The target was large ribosomal subunit protein eL18 from Thermoplasma acidophilum: MDVSNKVSRALTQEIETLANISRESGSKLWRDIAERLASRRRGYASVNLSKIDKYAKDGDIIVVPGYVLGVGKISKKVTVGAYKFSKTAMEKLSNSGCAFMNISEIAKDNPKGTNVKIMR

The starting binder was a 91-residue miniprotein: SEEEREERELTMARLIVRSLLYPGYGSPEKFRKLLESFADIDEKILKVLIEELKKMPKSEENREIRKLLRKKIKITKEFVKERRRRRRRSQ

Computed backbone of the complex, before any changes:
Amino acid sequence: MDVSNKVSRALTQEIETLANISRESGSKLWRDIAERLASRRRGYASVNLSKIDKYAKDGDIIVVPGYVLGVGKISKKVTVGAYKFSKTAMEKLSNSGCAFMNISEIAKDNPKGTNVKIMR
Amino acid sequence: SEEEREERELTMARLIVRSLLYPGYGSPEKFRKLLESFADIDEKILKVLIEELKKMPKSEENREIRKLLRKKIKITKEFVKERRRRRRRSQ
């Protein structure tokens, strides 16, 4: 009965954490991301590794407000935050020495959103 | 400024450590690849790992997480020592 509620609660907690960090830090970036995640799922970004590899530079902090998918290769050395990663994306990112985590985990250690690139 | 650079590097080190803790870089090979990618801040990564262990209470609940942190600290210490040795040989 409550399996879908577990997924909804995790997303709700992610949104609430980002909103709280935004209020405490004054960052509009985390507020805007929280608002986007609170909207309909079909508005979520879907970004393949090939796009990250094409546009990112080594050392970039990339935030995708949505899904990171595993098509393509990743050779840039980046930190990626997203709502969800495909299994293939996680495997390729870890094999290429990239960091990845949920968006709120980036916000906890970077509450002002400094040097964050949003990729859609 | 030098203070801004230091803060950016500490922020990055904290993010790297957080990534190590949550998706579970369980393979020593994958963990070393991450350290190689961010080798220019390897000593800061080590510092943050040690700080995270100190924050973690010694309890049954934290036993596995603390074990993971100690393992990552050991690997990172070896990585830092190896990089220092390489720099001396290249001089």

The site centred on the target's strand residues I61, T79, A99, F100 and M101, flanked by helices bearing S94 and N95 in one case and acidic E105 and D109 in the other. The binder covered it with its first two helices and the loop between them. All structures and binding effects here were computed, not measured.

The I16V/M56A design's affinity was estimated to be far lower than the starting binder's. Binder I16, in helix 1, had only grazed target T79 and A99, and loop residue M56 had no stable contact. Those contacts did not explain why the variant could no longer be placed reliably on the target.

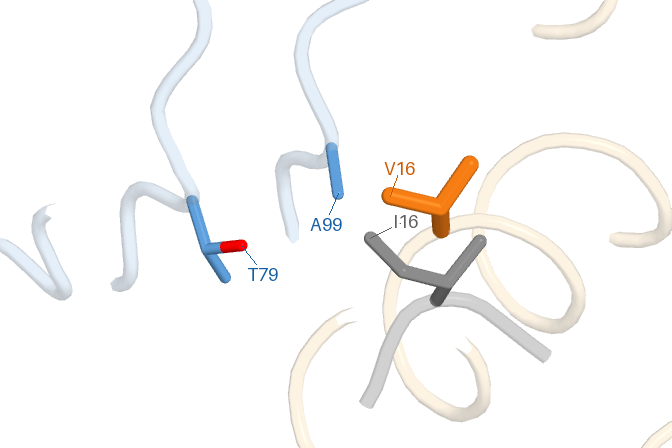
I16V beside target T79 and A99, with the old side chain gray, the new one orange and target residues blue. The close-ups each come from a single predicted structure, whose polar contacts are dashed; some don't hold up in repeat predictions, and the text doesn't count them.

With R14H/K30T, affinity was predicted to hold steady, leaving the starting binder as the incumbent. In helix 1, histidine rested on target D109 as arginine had. In helix 2, threonine still met target S94 but gave up lysine's salt bridge to target E91, suggesting that this charge pair was dispensable.

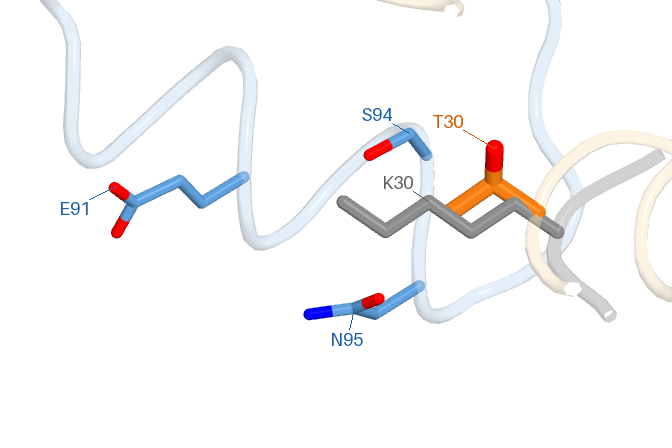
K30T with target E91, S94 and N95.

Introducing L34N severely impaired predicted binding. This helix 2 leucine had lain against target C98 and A99, and with asparagine no convincing complex formed. A polar amide is costly to bury and probably made a poor cover for that small nonpolar patch.

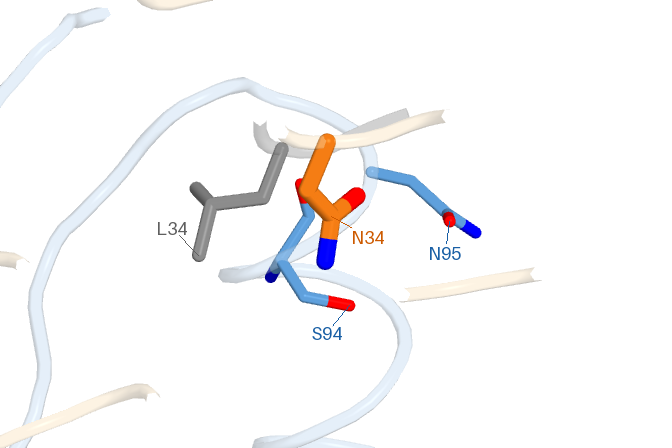
L34N with target S94 and N95, the old binder overlaid on the new pose.

D42S was a predicted improvement and became the incumbent. Neither aspartate nor serine at this helix 3 position made lasting contact with the target, and binder S19 lost its hydrogen bond to the backbone of target F100. The swap removed a negative charge, but the contacts left the gain unexplained.

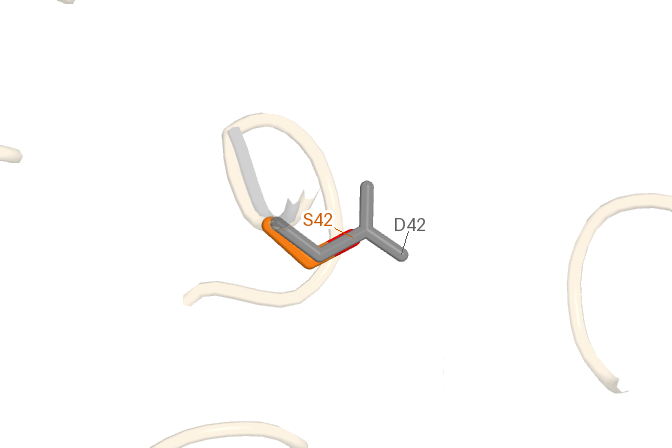
D42S, with no target residue near enough to draw.

The S19W/K33Q design's estimated affinity was far below the incumbent's. In helix 1, serine had touched target A99, whereas tryptophan spread onto target F100 and M101 too. Glutamine in helix 2 kept lysine's hydrogen bond to the backbone of target N95. Binder L15 lost target M101, so the large ring may have crowded a useful neighbour, though neither swap was tested alone.

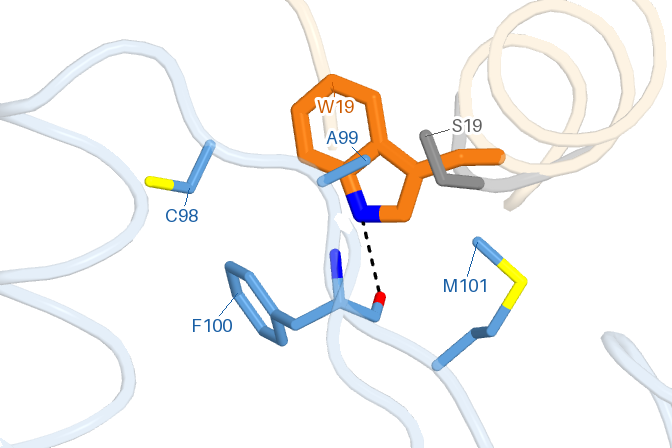
S19W with target C98, A99, F100 and M101.

With L15F/Y25L, affinity was expected to fall sharply. Binder L15, in helix 1, had nestled among target I61, T79, M101, I106 and D109, and phenylalanine traded target M101 for N110. In the loop, leucine retained target S94 and F100 but lacked tyrosine's ring and its hydrogen bond to the backbone of target C98. Poorer shape matching at either position could have been responsible.

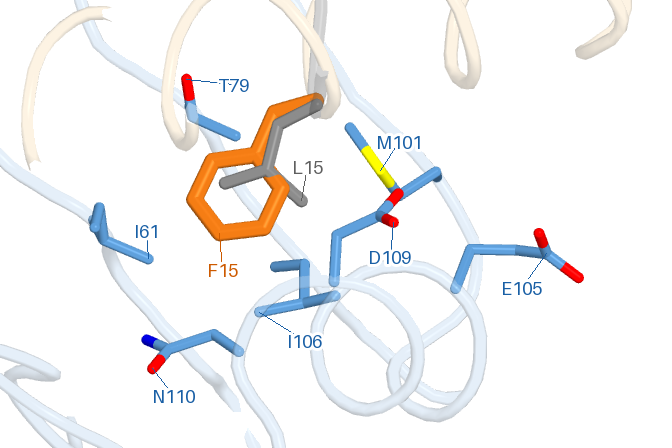
L15F among target I61, T79, M101, I106, D109 and N110.

Introducing Y22R/G24E improved modelled binding, and both swaps joined D42S in the incumbent. These loop positions had made no consistent contact, but now arginine lay against target F100, and glutamate against target M90 and F100. Long charged side chains can lend their carbon stems to nonpolar surfaces, which may have helped here. Elsewhere, binder S19 regained its hydrogen bond, while binder R18 lost its salt bridge to target E105.

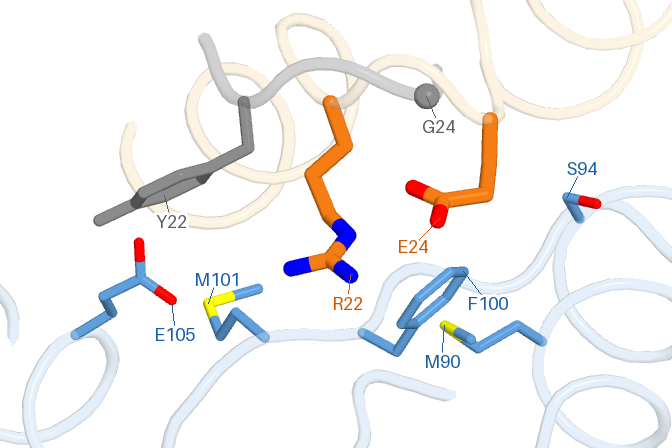
Y22R/G24E with target M90, S94, F100, M101 and E105.

S19L/S37N was a large predicted setback. Binder S19 and, in helix 2, S37 had hydrogen-bonded to the target backbone at F100 and G97 respectively, and the variant had no dependable binding position. Small polar side chains probably suited such close approaches, although the two swaps could not be separated.

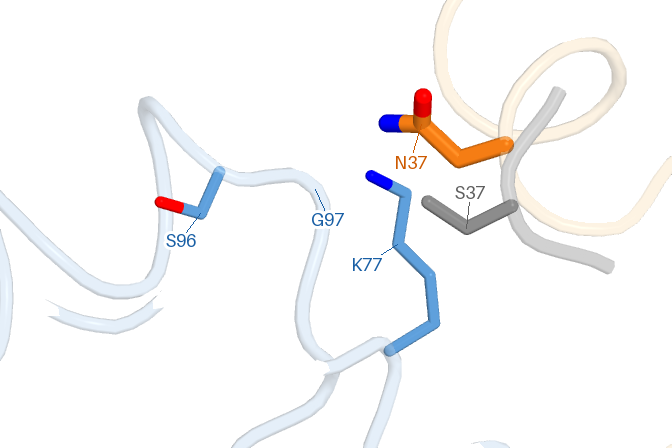
S37N with target K77, S96 and G97.

The K33R design's affinity was estimated to be close to the incumbent's, and the swap was not kept. Lysine in that incumbent only brushed target N95 and G97. Arginine hydrogen-bonded to the backbone of target N95, but binder R18 lost its bond to the backbone of target E105, perhaps an even trade.

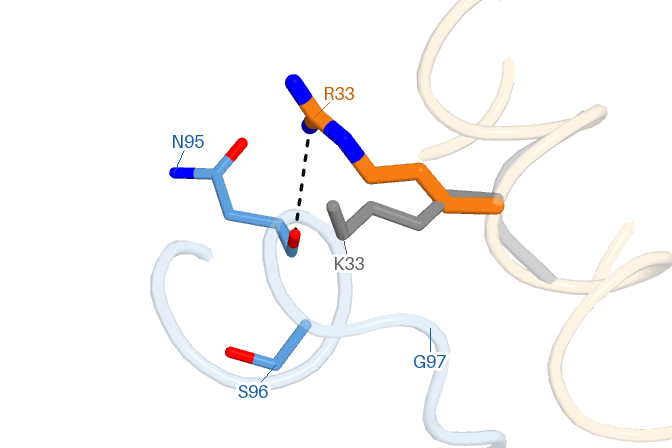
K33R with target N95, S96 and G97.

With T11R/R18W in helix 1, computed affinity fell steeply. Arginine at 11 kept threonine's contact with target N110 and added a hydrogen bond to the backbone of target D109. Tryptophan at 18 forfeited a salt bridge to target D109 and the bond to target E105, while binder L15 slipped off target I61 and T79. A bulky neutral ring plausibly suited this acidic patch poorly, though T11R may have contributed.

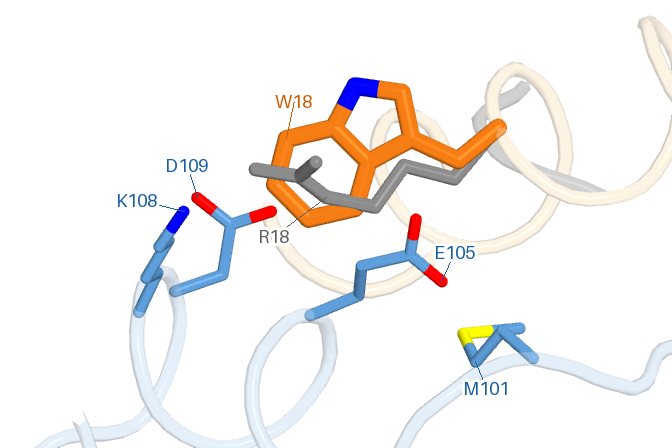
R18W with target M101, E105, K108 and D109.

Introducing L34W greatly weakened predicted binding. Leucine had fitted against target G97, C98 and A99, whereas tryptophan yielded no trustworthy complex. Together with L34N, this suggested that the position needed moderate size as well as nonpolar character.

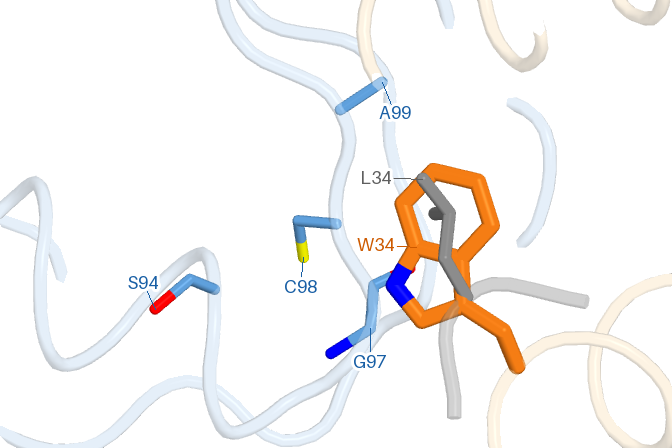
L34W with target S94, G97, C98 and A99.

Y25F/F31A was predicted to be an improvement, and both swaps were carried forward. Phenylalanine kept the loop's ring against target S94 and F100 without tyrosine's hydrogen bond to target C98, so that bond appeared unnecessary. Binder position 31, in helix 2, had no persistent target contact before or after. The contacts did not reveal which swap helped, or why.

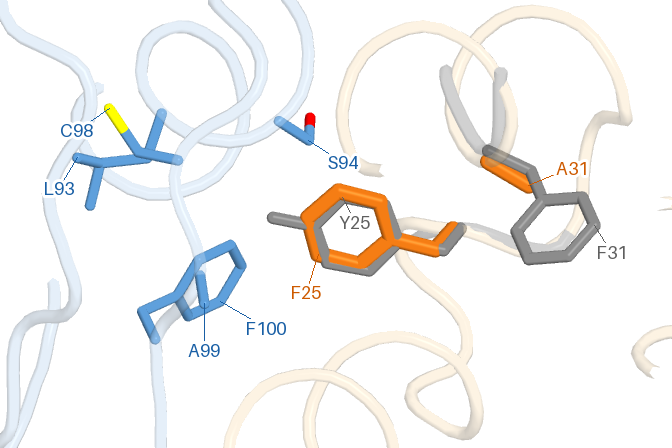
Y25F/F31A with target L93, S94, C98, A99 and F100.

The R8L/K33H design's estimated affinity was about level with the incumbent's, so neither swap stayed. In helix 1, leucine settled against target N115, which arginine had only skimmed, while histidine at 33 preserved the hydrogen bond to target N95. Binder M12 shifted from target I61 to G59, and the interface seemed rearranged for no net benefit.

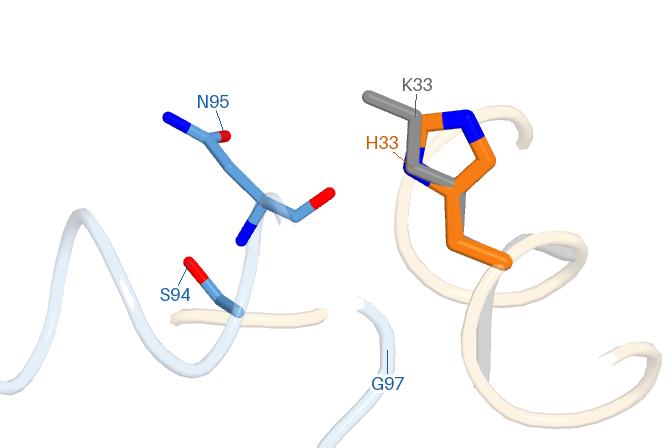
K33H with target S94, N95 and G97.

With G26A/I65L, affinity was predicted to stay about the same, and the incumbent stood. Neither the loop position nor the helix 4 position engaged the target steadily before or after, consistent with two mild swaps outside the interface.

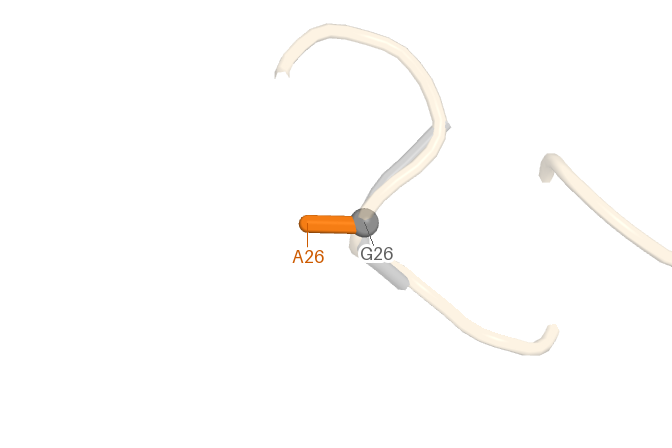
G26A, with no target residue near enough to draw.

Introducing I16V/R83Y had no clear effect on modelled binding, and the pair was set aside. Valine lost isoleucine's faint contact with target T79 and A99, while position 83 in helix 4 remained outside the interface. This hinted that M56A had driven the earlier I16V/M56A drop, although the binder had changed in between.

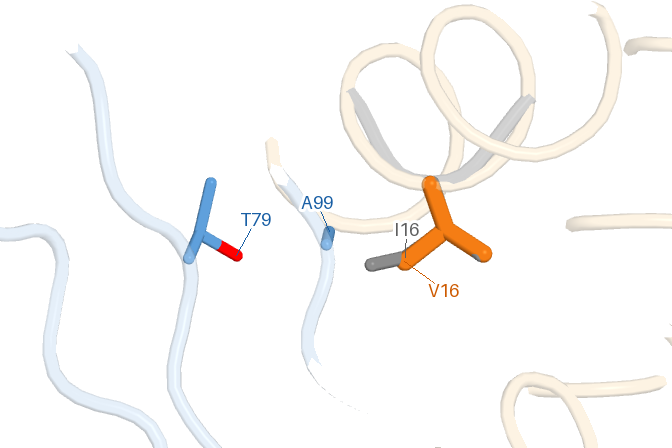
I16V with target T79 and A99.

The best design overall carried D42S/Y22R/G24E/Y25F/F31A and was predicted to bind far better than the start: SEEEREERELTMARLIVRSLLRPEFGSPEKARKLLESFADISEKILKVLIEELKKMPKSEENREIRKLLRKKIKITKEFVKERRRRRRRSQ

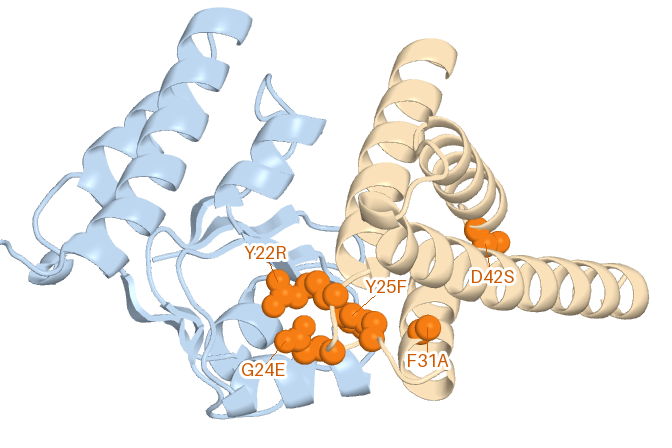
The whole final complex, with the target pale blue, the binder pale orange and side chains that differ from the start as orange spheres.

For this target, the predictions favored medium-sized nonpolar anchors: binder L15 against target I61, T79, M101 and I106, and binder L34 against target C98 and A99. Around them, they favored small hydrogen-bonding serines at binder positions 19 and 37, close to the target backbone, and arginine at 18 facing target E105 and D109. The preferred binder loop gathered long side chains at 22 and 24 and an aromatic ring at 25 around target F100. Apart from position 34, these preferences were inferred from paired swaps.

Binder positions 8, 14, 30 and 33 tolerated the alternatives tried. The swaps to avoid, by these predictions, were a polar or oversized residue at 34 and, less certainly, added bulk at 15, 19 or 37, a neutral ring at 18, or loss of the ring at 25.